Mutating a minibinder against a DUF4326 domain-containing protein

The target is a DUF4326 domain-containing protein from Cyanophyceae.

Target sequence: MNLQLMNGKVTGFVGKNKIYIGRENRRYQLAPSPLANPYVIGRDGNRTEIIAKYRLWLWHNIQHWQKTRELNPVIEELLNICERLSQGQSLIFTCWCSPKACHGEVLIRCVHWMMQQDFTS

Starting binder sequence: QKILSPREQQVLFYYVTEGSEKPGEELLEKYGGKSPEELKKVVKKIAKEEGSESLKVLAKELENQ

The predicted pose of the binder on its target:
């Protein structure tokens, strides 16, 4: 599996093997990602706290899908990413925050975990 | 083979996505096979011992369940 996280200002936010994972940004013409962190620093806590909340939010989306098999934009994007990686593609998540900690690090580990589960059987 | 409760799965998912490099066997020893109340206490204890803000958030979420 080859999945990296890079700051979009360094590498560009969009491209063939790039997946934007941030919120809407009109200046850069970026639509909101379904994988964006819905929690905001300050409003919802400090950086560490909102990343922890993102883990729980992400888990609840996965758990709901496991129970119901109802697709939503979050799960659709996750499954598509897993499929592309299983096909041997190399992907780059693009965000605003690297090298500072962000939800992208959680997301990479989440995708890795999903590919190790019975999702691949 | 082992069937984990939803709360056990939640804790393990959280720990794995935090970047734990501990063996799965060690994690199951700490968090597996516990009652909901025991699991809450263990998570809270480890959050305090390790100084982990992210585990403190998980502990609060488990309290609300």
């Amino acid at each position: 599996m080859n999945l990296q996280l890079m700051n979009g200002k360094v590498t560009g936010f969009v491209g063939k093997n790039k997946i934007y994972i941030g919120r809407e940004n009109r200046r850069y013409q970026l639509a909101p990602s379904p994988l964006a962190n819905p929690y905001v620093i300050g409003r919802d806590g400090n950086r560490t706290e909102i990343i922890a909340k993102y883990r729980l939010w992400l888990w609840h989306n996965i758990q709901h899908w496991q129970k119901t098999r109802e697709l939503n934009p979050v799960i659709e994007e996750l499954l598509n990413i897993c499929e592309r990686l299983s096909q041997g593609q190399s992907l780059i998540f693009t965000c605003w925050c690297s090298p500072k900690a962000c939800h992208g690090e959680v997301l990479i580990r989440c995708v890795h975990w999903m590919m190790q589960q019975d999702f691949t059987s | 083979q082992k069937i984990l409760s939803p709360r056990e799965q939640q804790v393990l998912f959280y720990y794995v996505t935090e970047g734990s490099e501990k063996p799965g066997e060690e994690l199951l020893e700490k968090y597996g096979g516990k009652s909901p109340e025991e699991l809450k206490k263990v998570v809270k204890k480890i959050a305090k011992e390790e100084g982990s803000e992210s585990l403190k958030v998980l502990a609060k979420e488990l309290e609300n369940q």

Every structure here is computed, and every gain, loss or tie is an estimate rather than a measurement.

1. With F13→M and L58→I in the binder, predicted binding is far weaker than for the starting design, our baseline. F13 lies on helix 1, against target L58, W59, I62, C110 and W113, whereas the binder's own L58 only grazes target L56. The mutant has no reliable docked model, but a flexible methionine may fill that hydrophobic patch less well than a ring.

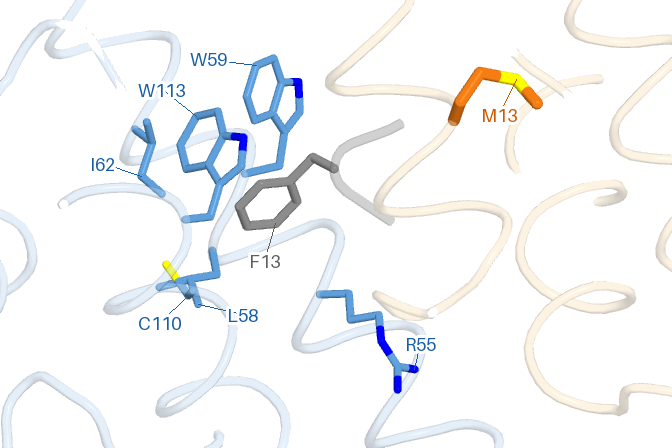
F13→M overlaid on the baseline pose near target L58, W59, I62, C110 and W113, with the old side chain gray, the new one orange and target residues blue. Each close-up shows one of several predicted models, with close polar atoms joined by dashes; some don't hold up in repeat predictions, and the text doesn't count them.

2. T17→D with S54→F ranks far lower. Binder T17 hydrogen-bonds to target R55 and also packs against V106, R109 and C110; S54, on helix 4, is marginal to the interface. No dependable pose emerges. Aspartate might pair with the arginines, but it could be costly to bury beside valine and cysteine.

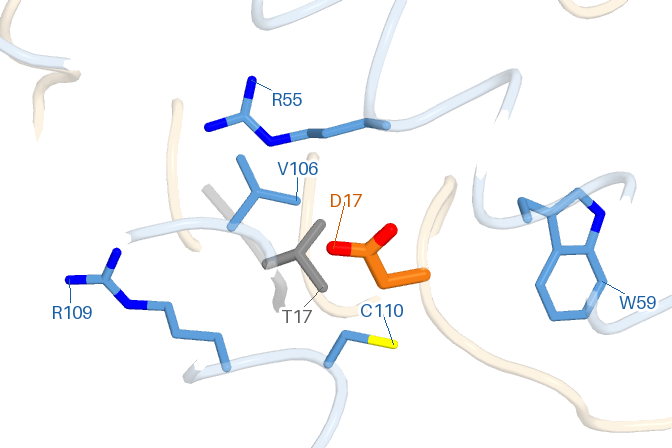
T17→D overlaid on the baseline pose, with target R55, V106, R109 and C110.

3. The pair F13→L and Y14→L comes out far behind in the prediction. This strips out both the ring facing target W59 and the one resting on target R55 and L56. The placement becomes uncertain, suggesting that hydrophobicity without the breadth of a ring is insufficient at one or both sites.

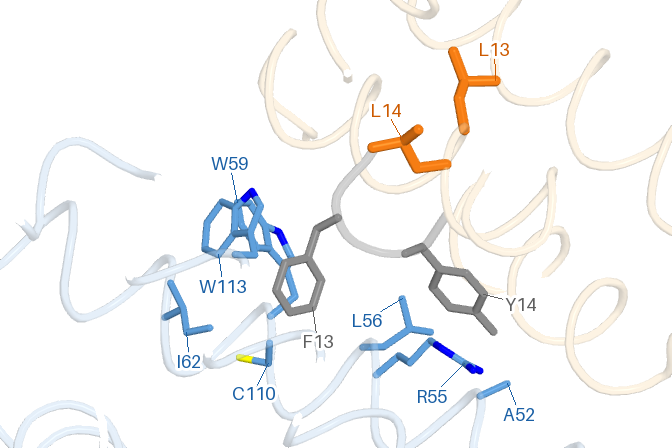
F13→L and Y14→L overlaid on the baseline pose, with target R55, L56, W59, I62 and W113.

4. Together, Q9→N, T17→Y and V57→A are expected to reduce affinity. Binder Q9 rests on target W59, and V57 on target E49 and A52. Shortening both could cost packing, while tyrosine may crowd the threonine's site, though the mutant docks too uncertainly to tell.

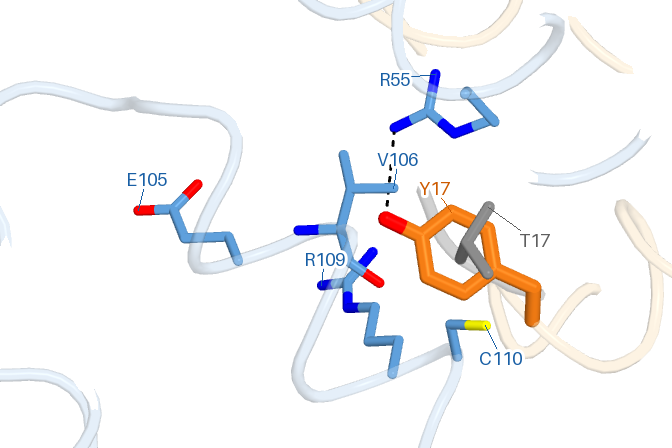
T17→Y with target R55, V106, R109 and C110.

5. For Y14→F, E53→V and V57→I, predicted binding is far stronger. F14 keeps the tyrosine's contacts with target R55 and L56 and adds A52. Binder E53 sat close to the like-charged target E49; valine packs against that residue and still touches T48. I57 covers target E49 and A52 as before, with a larger side chain. Less repulsion and better nonpolar packing plausibly both contribute, and all three mutations enter the baseline.

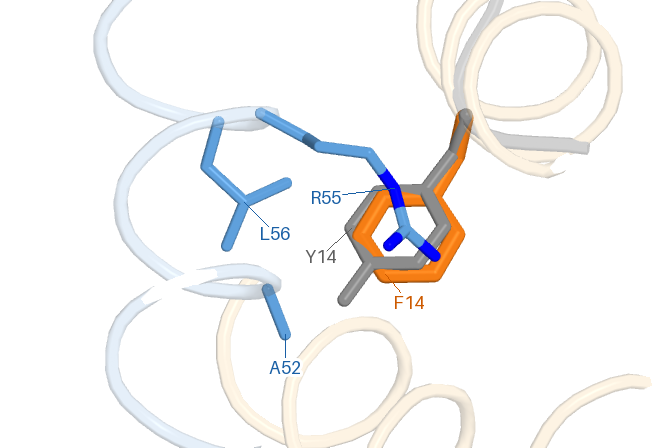
Y14→F with target A52, R55 and L56.

6. The mutant carrying F14→K, V16→Q and T17→Q ranks far lower and cannot be placed with confidence. It puts long polar side chains where the binder met target A52, L56, W113 and V106. Lysine would also bring positive charge next to target R55, another possible penalty.

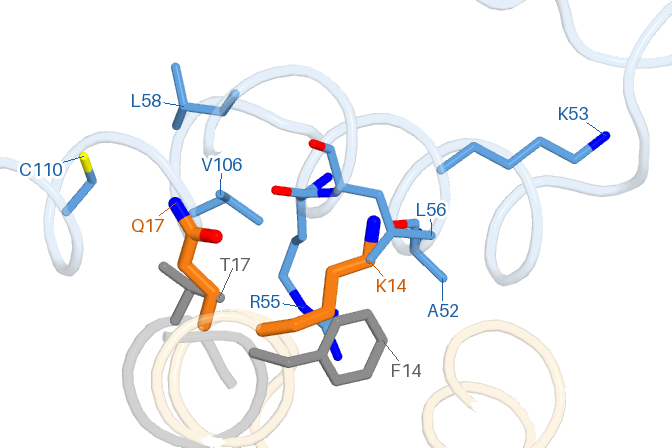
T17→Q and F14→K overlaid on the baseline pose, with target A52, R55, L56, V106 and C110.

7. V16→I and E25→K come out ahead in the prediction, and both join the baseline. Binder residue 16 packs on target W113 before and after, and the extra carbon may cover the indole better. Residue 25, on helix 2, has no lasting contact with the target in either form, although an indirect effect of reversing its charge remains possible.

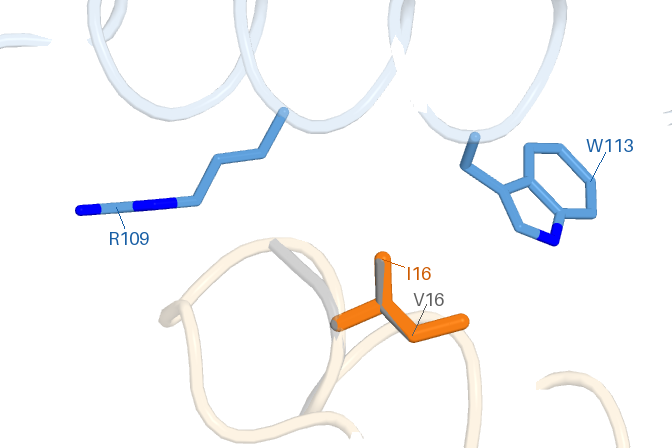
V16→I with target R109 and W113.

8. Combining Q10→F, F14→Y and I57→F is expected to reduce affinity sharply. F10 adds target L56 to its contact with W59, F57 reaches target K53, and binder F13 now touches target R55. However, Y14 retains only packing on R55, losing A52, L56 and a backbone hydrogen bond to R55. The added bulk may disturb the seating of the two helices.

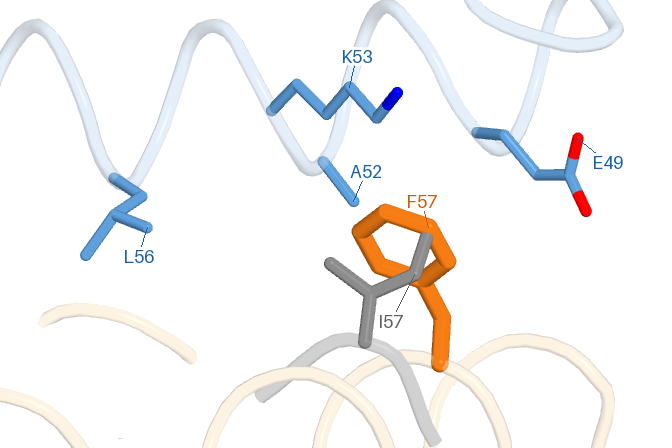
I57→F with target E49, A52, K53 and L56.

9. Predicted binding is far weaker with F13→R and E61→M. Binder E61 normally leans on target L56, which methionine could in principle do too. A charge in the hydrophobic site of F13 seems the likelier problem, but there is no trustworthy pose to check.

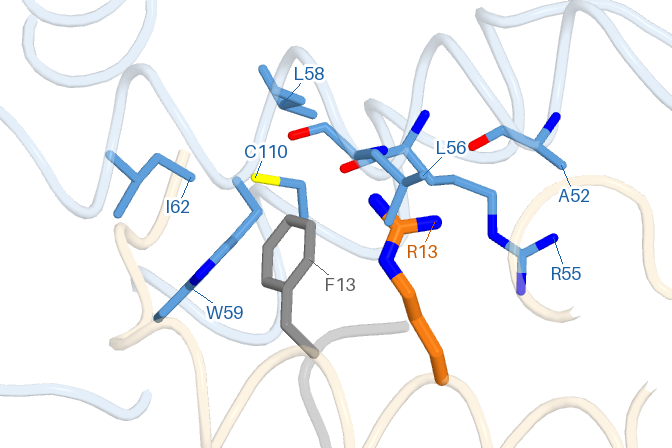
F13→R overlaid on the baseline pose, with target R55, L58, W59, I62 and C110.

10. P6→L, F13→N and S54→N together rank far lower, with no settled binding mode. Binder P6 only brushes target W59 and Q63, and S54 is similarly peripheral. Suspicion therefore falls on the small, polar asparagine at 13, which could hardly replace the ring's packing.

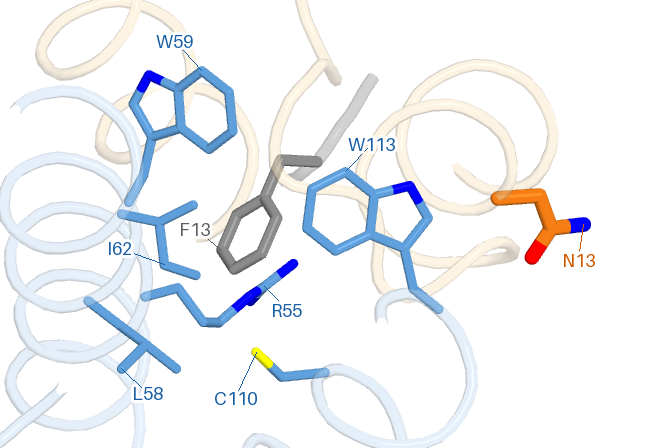
F13→N overlaid on the baseline pose, with target L58, W59, I62, C110 and W113.

11. A mutant with E18→D, V53→I and L58→K falls far behind in the prediction. In the baseline, binder E18 forms a salt bridge with target R55, and V53 packs on target T48 and E49. Those two mutations are conservative, whereas replacing binder L58 with lysine might disturb the binder's own helix packing. Without a credible pose, the cause stays open.

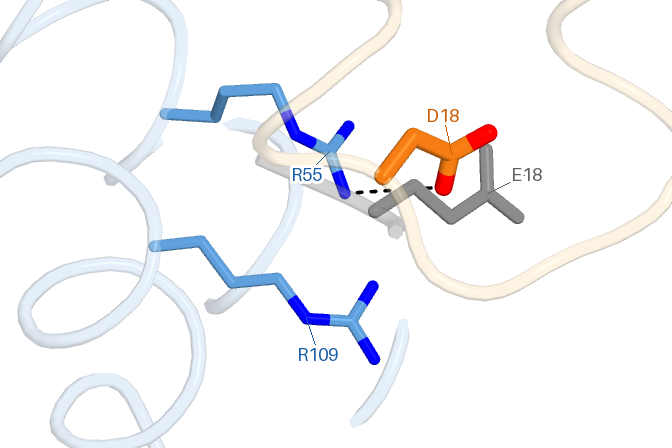
E18→D with target R55 and R109.

12. F14→Y, I16→V and E61→D leave predicted binding about the same, and the baseline stands. Y14 again keeps only its packing on target R55, V16 still touches target W113, and D61 gains a hydrogen bond to target H60. Binder T17 trades its backbone hydrogen bond to target R109 for packing, while V53 leaves target T48. Gains and losses may cancel, so tyrosine at 14 need not explain the large drop in mutant 8.

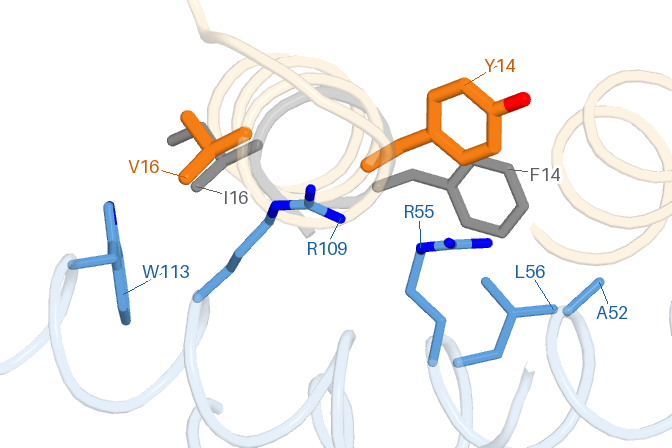
F14→Y and I16→V with target A52, R55, L56 and W113.

13. With Q9→F, Q10→Y and G19→Q, the binder ranks far lower. Both original glutamines lie against target W59, and loop residue G19 just reaches target R109. Rings beside a tryptophan look attractive, yet no convincing complex results. They may be too large, or the loop may need glycine's flexibility.

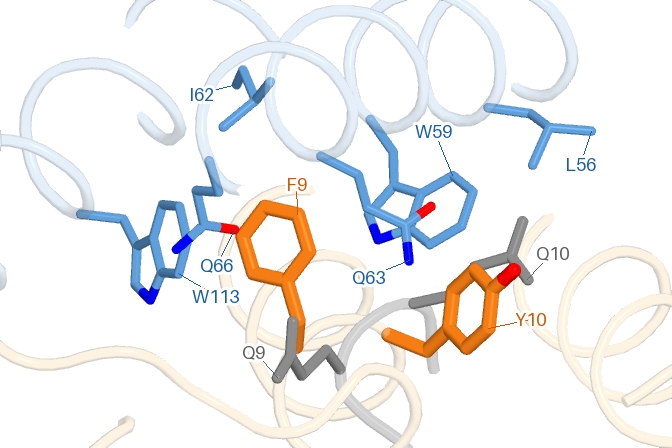
Q9→F and Q10→Y with target L56, W59, I62 and Q63.

14. E18→R plus L58→V is expected to reduce affinity greatly. The binder's salt-bridge partner for target R55 becomes a like charge, so repulsion is a natural explanation. The pose is unresolved, however, and shrinking binder L58 could also matter.

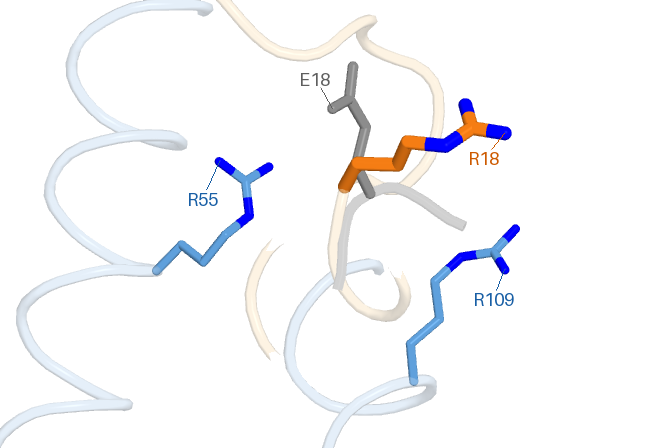
E18→R with target R55 and R109.

15. The combination F14→W, E18→P and V53→I comes out far behind in the prediction, lacking a well-defined pose. Proline removes the acid facing target R55 and may distort the end of helix 1. Tryptophan may also overfill the space beside target A52 and L56.

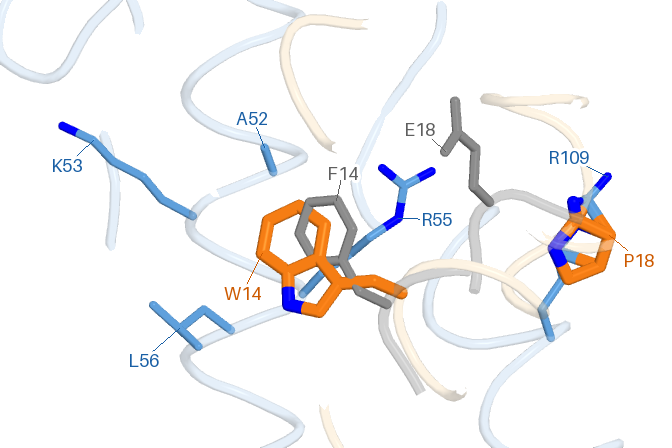
F14→W and E18→P with target A52, R55, L56 and R109.

16. After V53→A and E61→R, predicted binding is far weaker. Alanine offers less surface to target T48 and E49, and arginine reverses the charge of the binder residue lying on target L56. Either could hurt; the docking is too ambiguous to separate them.

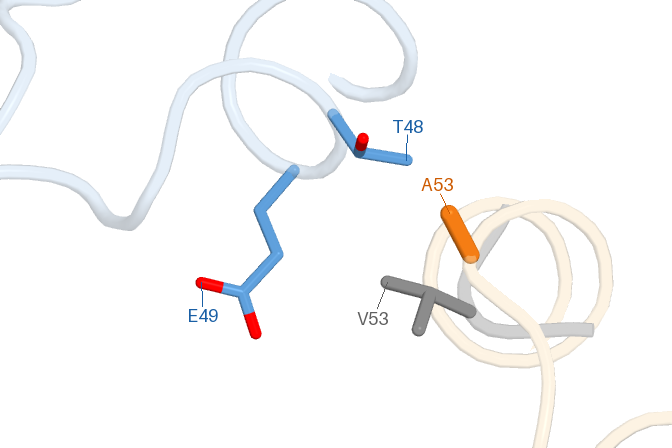
V53→A overlaid on the baseline pose, with target T48 and E49.

17. P6→N, Q9→D and E61→I rank far lower. N6 loses touch with the target, while D9 still meets target W59 and I61 target L56. The binder's N-terminus gains contacts, Q1 with target R69 and L4 with target W59 and W113. Meanwhile binder F14 loses target L56 and its backbone hydrogen bond to R55, and the salt bridge from E18 breaks. Those central losses probably outweigh the gains.

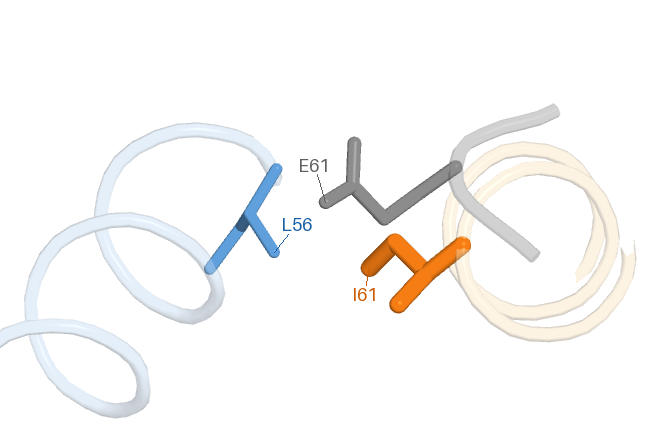
E61→I with target L56.

18. I16→F with S54→D is expected to reduce affinity substantially. F16 spreads from target W113 to R109, H112 and Q116, and D54 forms a salt bridge with target R55. Binder F13 and T17 gain contacts too, but T17 leaves target V106, and F14 loses target A52 and its backbone hydrogen bond to R55. The new interactions seem to come at the expense of the original fit.

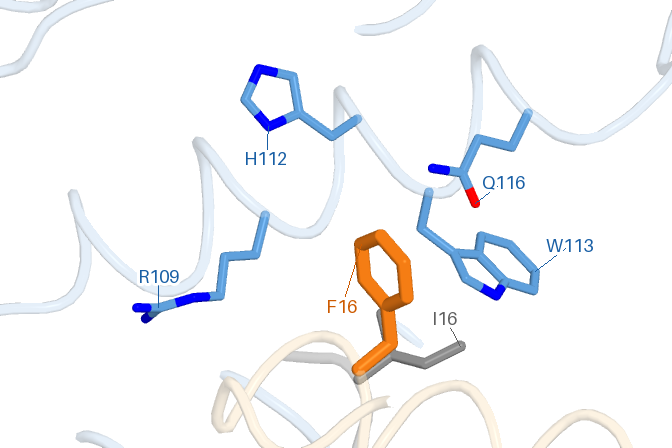
I16→F with target R109, H112, W113 and Q116.

19. With K2→R, E18→D and V42→A, predicted binding is stronger, and all three are kept. D18 preserves the packing and salt bridge with target R55, while binder residues 2 and 42 make no persistent target contact before or after. The contacts do not explain the gain. Aspartate is evidently tolerated here, which points toward the other mutations as the trouble in mutant 11.

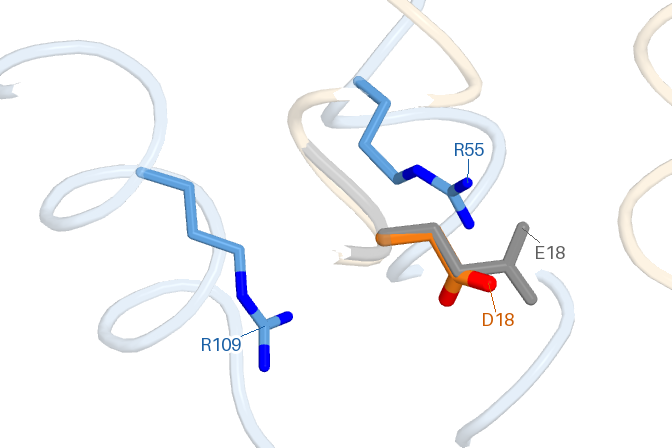
E18→D with target R55 and R109.

Mutant 19 is the best design overall and ranks far higher than the start, with a confidently modelled interface. It carries K2→R, Y14→F, V16→I, E18→D, E25→K, V42→A, E53→V and V57→I.

Final binder sequence: QRILSPREQQVLFFYITDGSEKPGKELLEKYGGKSPEELKKAVKKIAKEEGSVSLKILAKELENQ

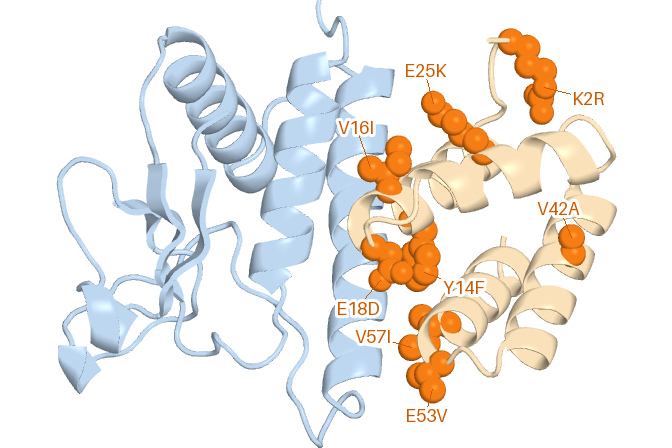
The final complex, with the target pale blue, the binder pale orange and side chains that differ from the start as orange spheres.

Since mutations always came in groups, preferences at single positions are inferences. On binder helix 1, the predictions favor phenylalanine at 13, against target L58, W59, I62, C110 and W113; every mutant replacing it ranks far lower. They also favor phenylalanine at 14 over target A52, R55 and L56, with tyrosine tolerable, and isoleucine or valine at 16 on target W113. Target R55 is best served by a small hydrogen-bonding threonine at 17 and an acid at 18, and target W59 by the glutamines at 9 and 10.

On helix 4, the predictions favor valine at 53 and isoleucine at 57 against target T48, E49 and A52, and an acid at 61 near target L56 and H60. Binder L58 is best left alone despite its slight contact. The models discourage an acid facing target E49, positive charge beside target R55, polar replacements for the central rings, and added bulk that wins peripheral contacts while loosening the packing around binder residues 14 and 17.